Student: The target is the group 2 truncated hemoglobin YjbI from Bacillus subtilis: MGQSFNAPYEAIGEELLSQLVDTFYERVASHPLLKPIFPSDLTETARKQKQFLTQYLGGPPLYTEEHGHPMLRARHLPFPITNERADAWLSCMKDAMDHVGLEGEIREFLFGRLELTARHMVNQTEAEDRSS

The starting antibody Fv, numbered sequentially along each chain, is: VH: QVQLVQSGAEVKKPGASVKVSCKASGYNILDYSLHWVRQAPGQGLEWMGWIKPKFDMTNYAQKVQGRVTMTADTSTSTAYMDLRSLRSDDTAVYYCARLYFGSDDHVWGQGTTVTVSS VL: DIVMTQTPLSLSVTPGQPASISCKSSQSVQDLLFGSMLYWYLQKPGQPPQLLIYEGSKRASGVPDRFSGSGSGTDFTLKISRVEAEDVGIYYCMQSFWLPPTFGQGTKVEIK

The predicted pose of the binder on its target:
């Protein structure tokens, strides 16, 4: 028996994913640890995140088609990623998931993938700082 | 450096409970997921669940859902796996493991043998 | 749950000879950012598993270069170029892309 879904993007759908990202950035815009290190206008940030998550969950390769492969872009983050900021980021995402009613296996899958990504970015930032 | 040291062997009767401890040193247990994996005699490895202490999140394998509780006590740097309503097919070596997926940062405890017999 | 199928389930190898173990997943375990979320472990007798290979092909720290991993998507291979006595044990593949993480059945490697 496989997963209850074979394509995570199809399980969440475009509309719920869009609502999730929008709700997430509403929380980021008012979070004391995150607000200072994100652009004051989050419109383009949210648009790029929707493209990324669409592709990351096995949907159309919208991010790669416009921005190139995500691995090539990871080195150009606008701010250093600390464990405290990664935790704040993930807490905003958990709250957004609660707000939009994302539950079940797709919620656990997505949160786990995002936690892994956030942790990876902390480690990359720390390695680059030491190399500087 | 990073170490996971588990509690000693247990012998239990069917219907009882067992609580296995996993003491972490060399890191803050809040910062990583901790996995529990078991291995019945002569059998392969079977994932039982994980706990993400910082986010108060757990995920349990379907086979043990409803019978298992995984917790972490940061003041003692110790995680626990409590398995209830034991059956003979719960006889296994139980491992805790800090598995940072996507990397080679994987640390396993030494294992705890739990024997369930009448 | 994602099924990980290993073949063979048992190998008997003359010391110094190569060994090869196959692992096939029931769905792709390829991550966009992290590559193949596919691992190889060795469990020596009486010990917990130890990581040999991560990301399908990268050796973990301290693992001898006689161990190599290859493959992508659903088909993966672990090769030992020259089996030594210390390589005896049970080899497991594991995937971490899908929840729950799942292991192959294991391949027992013995010296003949």
């Amino acid at each position: 028996m496989g997963q209850s879904f074979n394509a995570p993007y199809e399980a969440i759908g475009e509309e719920l994913l869009s609502q999730l990202v929008d709700t997430f950035y509403e929380r980021v815009a008012s979070h004391p640890l995150l607000k200072p290190i994100f652009p004051s206008d989050l419109t383009e940030t949210a648009r790029k995140q929707k493209q990324f998550l669409t592709q990351y969950l096995g949907g159309p390769p919208l991010y790669t088609e416009e921005h190139g492969h995500p691995m090539l872009r990871a080195r150009h983050l606008p701010f250093p990623i600390t464990n405290e900021r990664a935790d704040a980021w993930l807490s905003c995402m958990k709250d957004a998931m609660d707000h939009v009613g994302l539950e079940g296996e797709i919620r656990e899958f997505l949160f786990g993938r995002l936690e892994l990504t956030a942790r990876h970015m902390v480690n990359q930032t720390e390695a680059e700082d030491r190399s500087s | 450096q990073v170490q996971l040291v588990q509690s000693g062997a247990e012998v239990k009767k069917p219907g009882a409970s067992v609580k296995v401890s996993c003491k972490a040193s060399g890191y803050n247990i809040l910062d990583y997921s901790l996995h529990w994996v078991r291995q019945a005699p002569g059998q392969g490895l079977e994932w039982m669940g994980w706990i993400k202490p910082k986010f108060d999140m757990t995920n349990y394998a379907q086979k043990v859902q409803g019978r298992v509780t995984m917790t972490a006590d940061t003041s003692t740097s110790t995680a626990y796996m409590d398995l209830r309503s034991l059956r003979s097919d719960d006889t296994a070596v139980y491992y805790c493991a800090r598995l940072y997926f996507g990397s080679d940062d994987h640390v396993w405890g030494q294992g705890t043998t739990v024997t369930v017999s009448s | 749950d994602i099924v990980m199928t290993q073949t063979p389930l048992s190998l008997s190898v003359t010391p110094g000879q190569p060994a090869s173990i196959s692992c096939k997943s029931s769905q792709s375990v390829q991550d966009l950012l992290f590559g193949s979320m596919l691992y190889w472990y060795l469990q020596k007798p009486g010990q917990p598993p130890q990581l040999l290979i991560y990301e399908g092909s990268k050796r973990a720290s301290g693992v001898p270069d006689r161990f190599s991993g290859s493959g992508s998507g659903t088909d993966f291979t672990l090769k030992i170029s020259r089996v030594e006595a210390e390589d005896v044990g049970i080899y497991y593949c594991m995937q971490s892309f899908w929840l729950p993480p799942t292991f192959g059945q294991g391949t027992k490697v013995e010296i003949k």

Tutor: The structures and binding outcomes here are all predictions, with no measurements behind them.

Student: Describe the change in predicted affinity resulting from VH Y100Q.

Tutor: Predicted affinity rises, and this candidate becomes the incumbent, the design that further edits build on. In CDR-H3, the tyrosine rests against target L116 and R119 and hydrogen-bonds to N123 and the H120 backbone. Glutamine only grazes R119 and N123, so the contacts don't explain the gain.

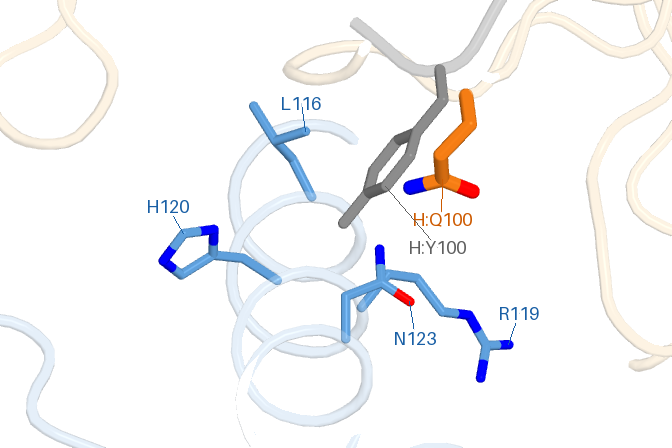
VH Y100Q, with the old side chain gray, the new one orange, and target L116, R119, H120 and N123 blue. Only one of the repeated predictions is pictured each time, with dashes for its possible hydrogen bonds; only those that persist from model to model count as bonds in the text.

Student: Compared with the incumbent, does the candidate with VH M57F, VH T58I and VL M37F have improved binding?

Tutor: No, predicted binding declines sharply, and no reliable pose emerges. In the incumbent, VH M57 lies against target K94 and F111, VL M37 touches target L116, and VH T58 makes no lasting contact. Rigid rings may not fit where flexible methionines do, but this candidate alone can't assign blame.

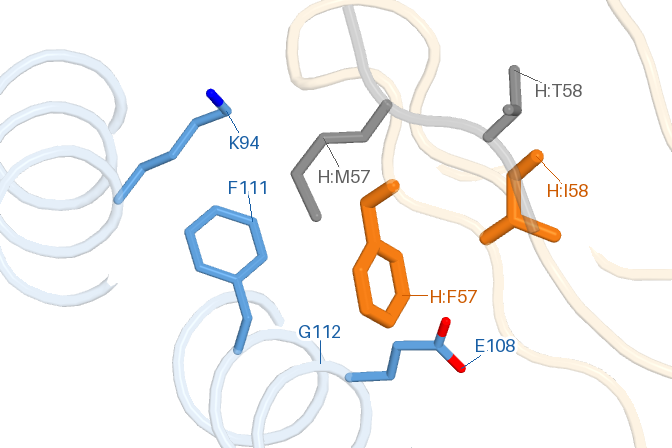
VH M57F and T58I near target K94, E108 and F111.

Student: Do VH K52R, VH F55Y and VL F34V compromise binding relative to the incumbent?

Tutor: Yes, severely in the prediction, which cannot place the antibody with confidence. The edits alter VH K52's salt bridge to target E115, VH F55's packing against target L90, K94 and F111, and VL F34's seat on target L72, L116, T117 and H120. Valine may be too small for that seat, though its effect isn't isolated.

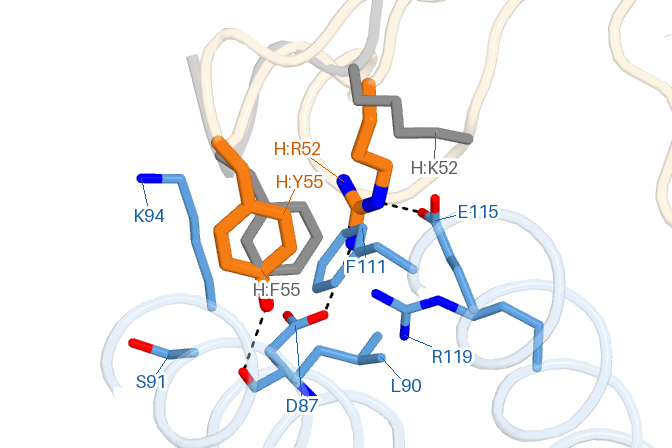
VH F55Y and K52R near target L90, K94, F111 and E115.

Student: How would VH F101Y change the interaction with the target?

Tutor: It would be expected to weaken it. Either ring at this CDR-H3 position only brushes target L116. Elsewhere, VH F55 gains contact with target D87, while VL D31 loses its hydrogen bond and packing with target Y56, so the added hydroxyl's cost may be indirect.

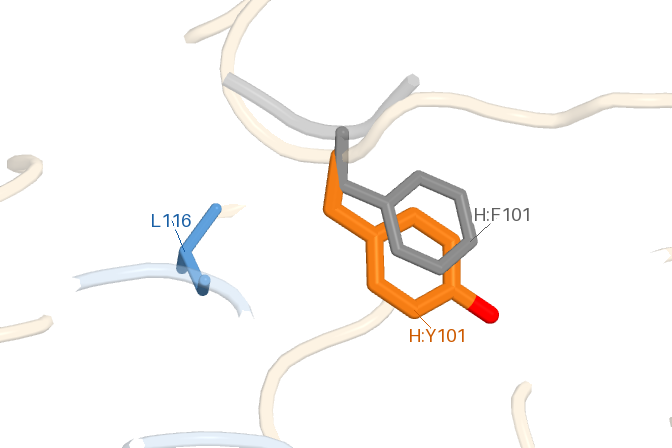
VH F101Y beside target L116.

Student: Say what VH F55Y alone does to the interaction.

Tutor: It greatly loosens the modelled interaction, leaving no trustworthy pose. This CDR-H2 phenylalanine sits against target L90, K94 and F111, a largely greasy patch. A hydroxyl is costly to bury without a hydrogen-bond partner, which may be the difficulty in this particular incumbent.

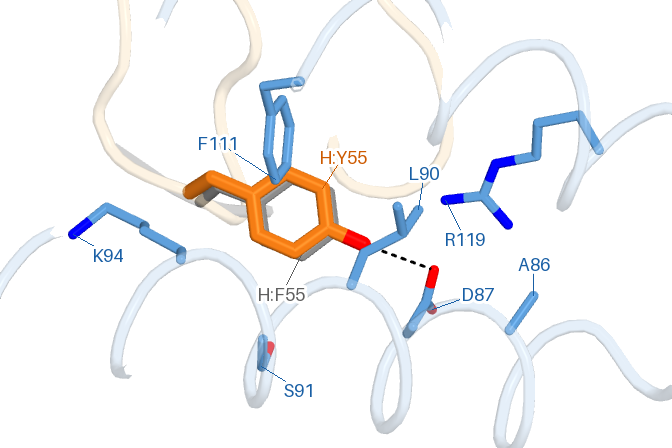
VH F55Y among target D87, L90, K94 and F111.

Student: Describe the change in predicted affinity from VH K52H, VH M57W and VL L99N.

Tutor: It falls steeply, with no dependable binding arrangement. Histidine, short and mostly neutral, is unlikely to keep VH K52's salt bridge to target E115. Tryptophan may crowd target K94 and F111, and asparagine replaces the leucine resting on target E108. Any of these could contribute.

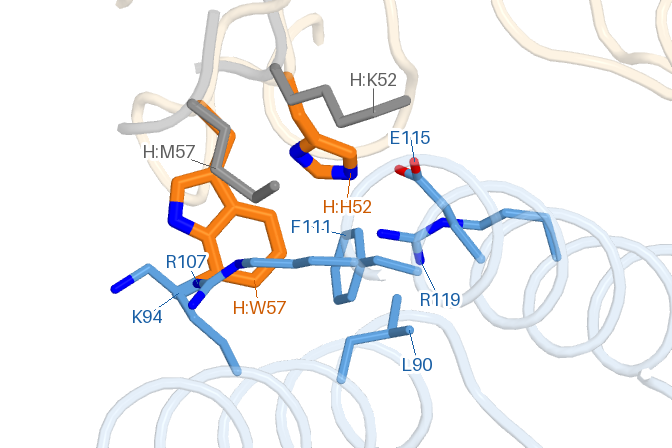
VH M57W and K52H near target K94, F111 and E115.

Student: Does the VL Q27F candidate bind better than the incumbent?

Tutor: No, predicted binding is on a par, and the incumbent stays. This CDR-L1 glutamine skims target F5 and N6, and phenylalanine skims only N6. The position seems too peripheral for a ring to bury much surface.

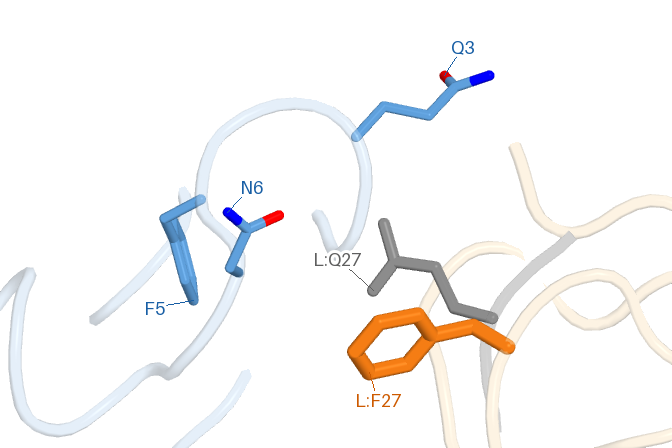
VL Q27F beside target Q3, F5 and N6.

Student: Does VL L32W compromise binding relative to the incumbent?

Tutor: No, it's a slight predicted improvement, and it is carried forward. Leucine at this CDR-L1 position touches target Y56, whereas tryptophan spreads across F52, Q55, Y56, Y63 and P70. A broad ring plausibly suits that aromatic patch, though VL L33 and F34 both lose target L72, perhaps limiting the benefit.

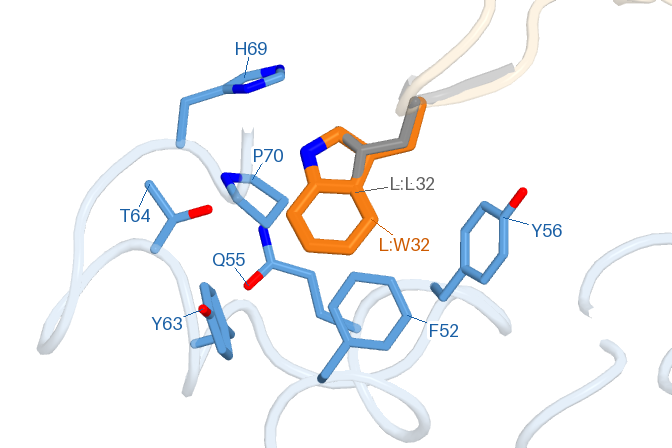
VL L32W with target F52, Q55, Y56, Y63 and P70.

Student: With VL W32 in place, how would VH F55Y change the interaction?

Tutor: It likely wouldn't change predicted binding, so phenylalanine stays. Tyrosine keeps the packing against target L90, K94 and F111, loses S91, and hydrogen-bonds to D87, which may pay for burying the hydroxyl. The same edit fares far worse without VL W32. Its effect appears to depend on context, though the contacts don't show how such a distant residue matters.

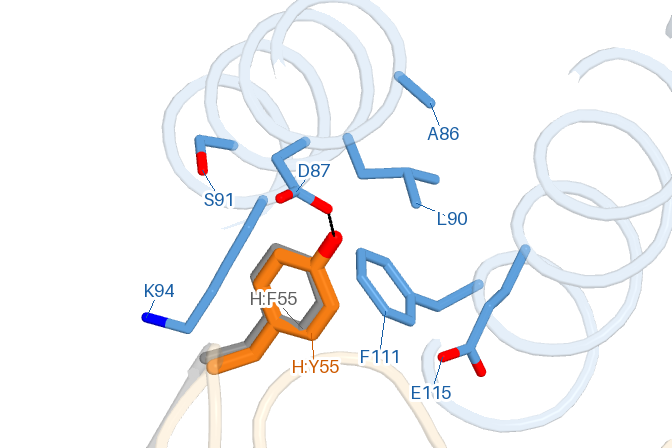
VH F55Y with target D87, L90, S91, K94 and F111.

Student: Say what VH K52R, VH T58I and VL W32L together do to the interaction.

Tutor: They loosen the predicted interaction. Arginine keeps the salt bridge to target E115 and adds one to E108, but VH N59 loses its hydrogen bond and packing with that same E108. VH I58, like the threonine, hardly reaches the target, and VL L32 gives up target F52 and Y63. An extra salt bridge doesn't guarantee a net gain.

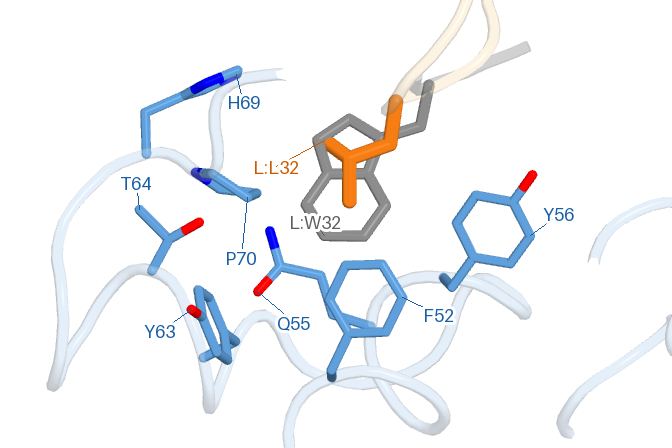
VL W32L with target F52, Q55, Y56, Y63 and P70.

Student: Describe the change in predicted affinity resulting from VL L99H.

Tutor: Predicted affinity falls. The CDR-L3 leucine leans on target E108, while histidine makes only glancing contact with E108 and F109. VH N59 also loses its hydrogen bond to target E108. Despite the glutamate's charge, this spot may prefer nonpolar packing along its carbon stem.

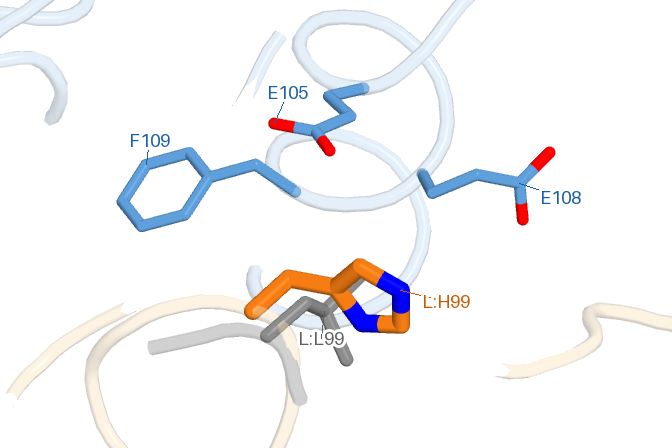
VL L99H near target E105, E108 and F109.

Student: Against the incumbent, is binding improved with VL W32Y, L33Y and W98H?

Tutor: No, predicted binding declines sharply, and the pose changes. In the incumbent, VL W32 and L33 both cover target F52, Y56 and P70, and VL W98 lies on target F109. Afterwards, VL Y32 hydrogen-bonds to target R73 and the H67 backbone, VL Y33 to target Y63, and VL H98 to target R113. These bonds apparently can't replace the packing those positions lose on target F52, Y56 and F109.

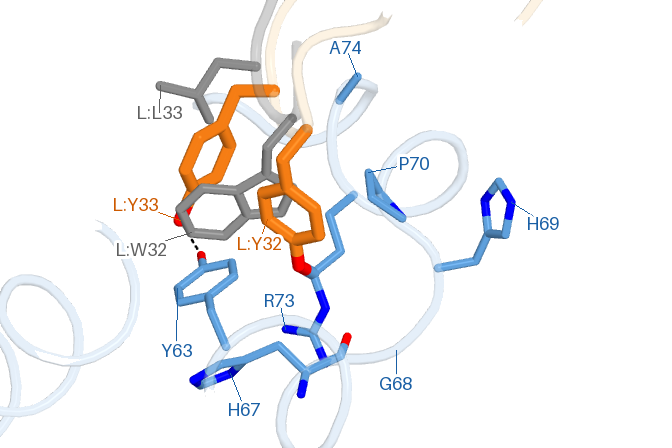
VL W32Y and L33Y, with the old binder laid onto the new pose, near target Y63, H67, P70 and R73.

Student: Does VH M57F alone compromise binding?

Tutor: Yes, it badly compromises predicted binding, and no convincing pose remains. This CDR-H2 methionine fits against target K94 and F111, probably bending in a way a ring cannot. The edit could by itself account for the result of the earlier candidate containing it, although that doesn't clear its companions.

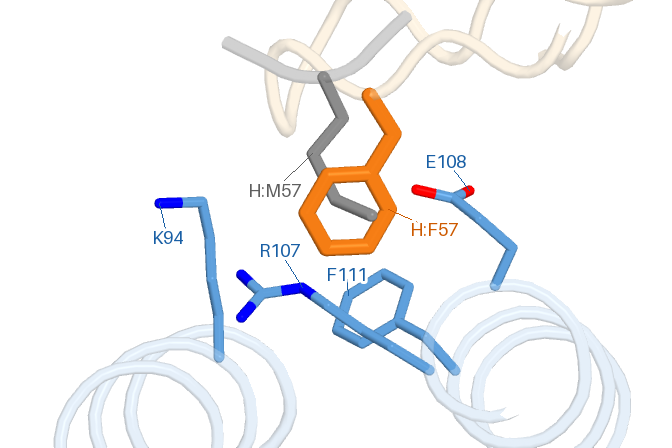
VH M57F near target K94, R107, E108 and F111.

Student: How would VH K54R, VH Q100F and VL L99P change the interaction?

Tutor: They would strengthen it, by prediction, and all three enter the incumbent. VH R54 keeps lysine's salt bridge to target D87, though it sits near the like-charged target R119. VH F100 lies against target L116 and R119, where glutamine only grazes R119. VL P99 extends leucine's contact with target E108 to E105 and F109. Added nonpolar packing is a plausible cause, and proline may also stiffen CDR-L3, but no single edit can take the credit.

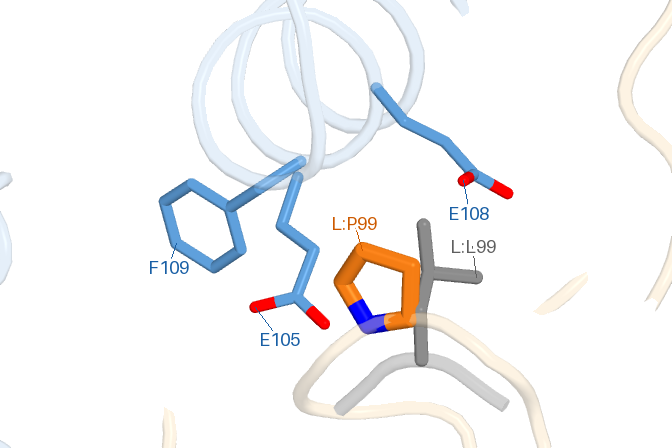
VL L99P with target E105, E108 and F109.

Student: Say what VL W32L does to the interaction now.

Tutor: It slightly tightens the modelled interaction, so leucine returns to the incumbent. It keeps target Y56 and P70 while giving up F52, Q55 and T64. Meanwhile VH D31 gains a backbone hydrogen bond to target R119, VH F100 reaches target H120, and VH F101 settles on target L116. Each direction of this swap gives a small gain in its own context, so perhaps the smaller residue now lets VH sit better.

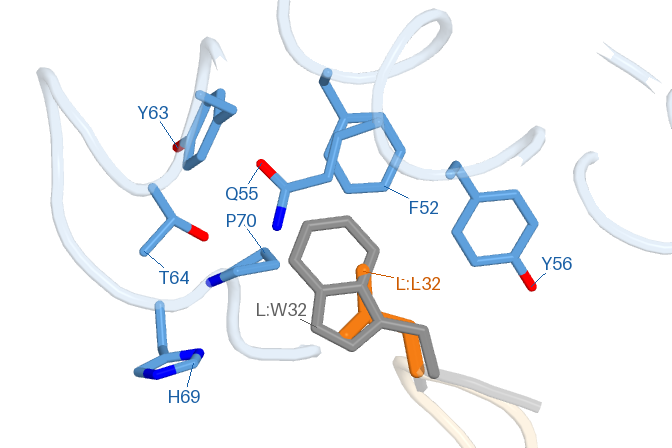
VL W32L beside target F52, Q55, Y56, T64 and P70.

Student: Describe the change in predicted affinity from VH K52R, R54K and F55Y.

Tutor: It falls. VH R52 bridges to target E108 and E115, and VH K54 keeps the bridge to target D87, but VH Y55 lacks phenylalanine's contact with target K94. VH N59 also loses its hydrogen bond to target E108, and VH F100 leaves target H120. These losses may add up, though the edits' shares are unclear.

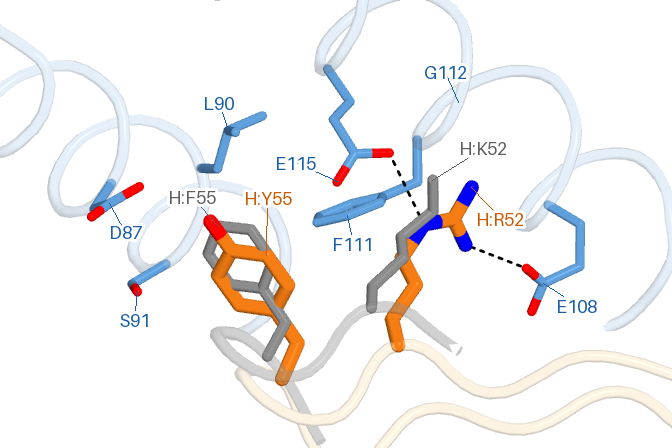
VH F55Y and K52R with target L90, E108, F111 and E115.

Student: Compared with the incumbent, does the VL Q27L candidate have improved binding?

Tutor: No, computed binding is about level, and the edit isn't kept. Leucine rests on target N6, which glutamine only brushes, while small contacts come and go elsewhere. As with phenylalanine, a greasier side chain at this edge seems to buy nothing.

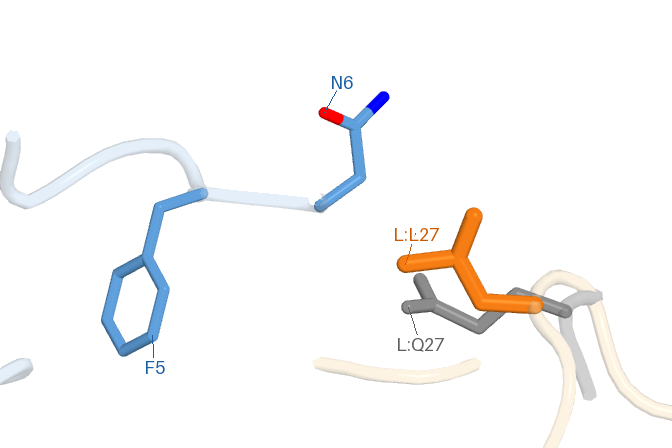
VL Q27L beside target F5 and N6.

Student: Does VH K52R alone compromise binding relative to the incumbent?

Tutor: No, it matches it in the prediction, and lysine stays. Both residues touch target F111 and form a salt bridge with E115. Arginine adds a bridge to target E108, perhaps offset by the cost of stripping water from the charges. This suggests that the earlier losses involving VH K52R owe more to its companions or the combination.

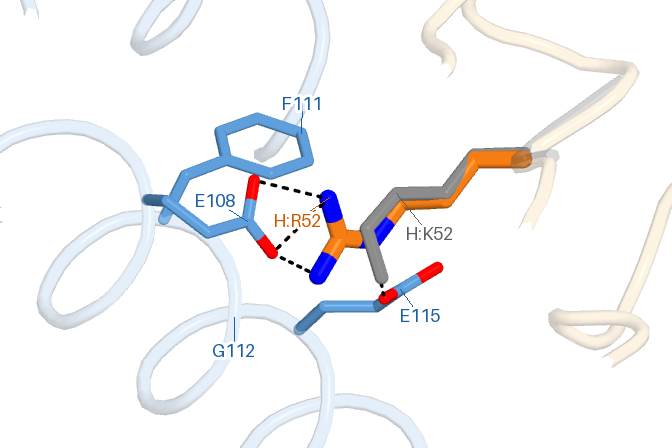
VH K52R with target E108, F111 and E115.

Student: How would VL P99M change the interaction with the target?

Tutor: It would be expected to weaken it, so proline stays. Proline nestles against target E108 and F109, whereas methionine finds no stable contact, and VH N59 loses its packing on target E108. Being nonpolar is apparently not enough here, and compact shape or loop rigidity may matter too.

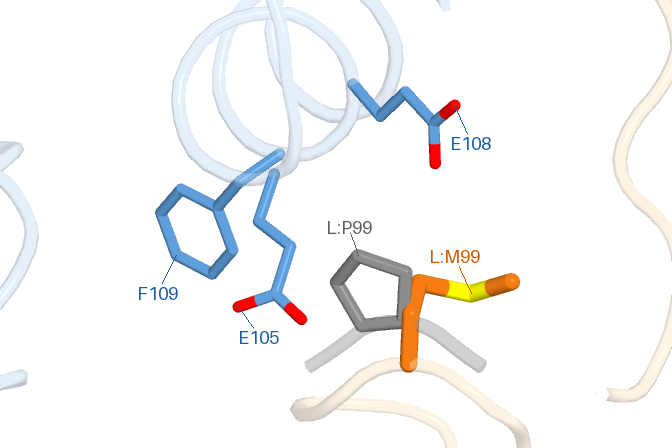
VL P99M near target E105, E108 and F109.

Student: Which design comes out best overall?

Tutor: The incumbent carrying VH K54R, VH Y100F and VL L99P relative to the start. It is predicted to bind far better than the starting design, with a confidently modelled interface. Its sequence is: VH: QVQLVQSGAEVKKPGASVKVSCKASGYNILDYSLHWVRQAPGQGLEWMGWIKPRFDMTNYAQKVQGRVTMTADTSTSTAYMDLRSLRSDDTAVYYCARLFFGSDDHVWGQGTTVTVSS VL: DIVMTQTPLSLSVTPGQPASISCKSSQSVQDLLFGSMLYWYLQKPGQPPQLLIYEGSKRASGVPDRFSGSGSGTDFTLKISRVEAEDVGIYYCMQSFWPPPTFGQGTKVEIK

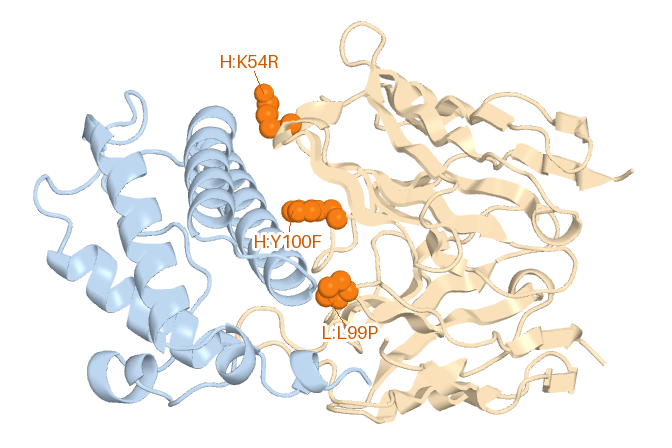
The whole final complex, with the target pale blue, the binder pale orange, and side chains that differ from the start as orange spheres.

Student: What does this target want from a binder?

Tutor: The predictions favor nonpolar packing flanked by matched charges. In CDR-H2, that means positive side chains at VH 52 and 54 for target E115 and D87, with VH F55 and a flexible VH M57 against target K94 and F111. VH N59's hydrogen bond to target E108 looks worth preserving, since several weaker candidates lose it. In CDR-H3, the best design sets VH F100 and F101 against target L116, though the benefit of VH F100 is never isolated.

On VL, they favor D31 pairing with target Y56 and R113, leucine or tryptophan at 32 alongside L33 over target Y56 and P70, and F34 on target L116 and H120. VL W98 and a compact VL P99 cover target F109.

They disfavor a ring at VH 57, tyrosine at VH 101, histidine or methionine at VL 99, and making VL 32, 33 and 98 more polar together. Tyrosine at VH 55 is neutral at best, and neither a greasy VL 27 nor an extra salt bridge from VH 52 improves predicted binding.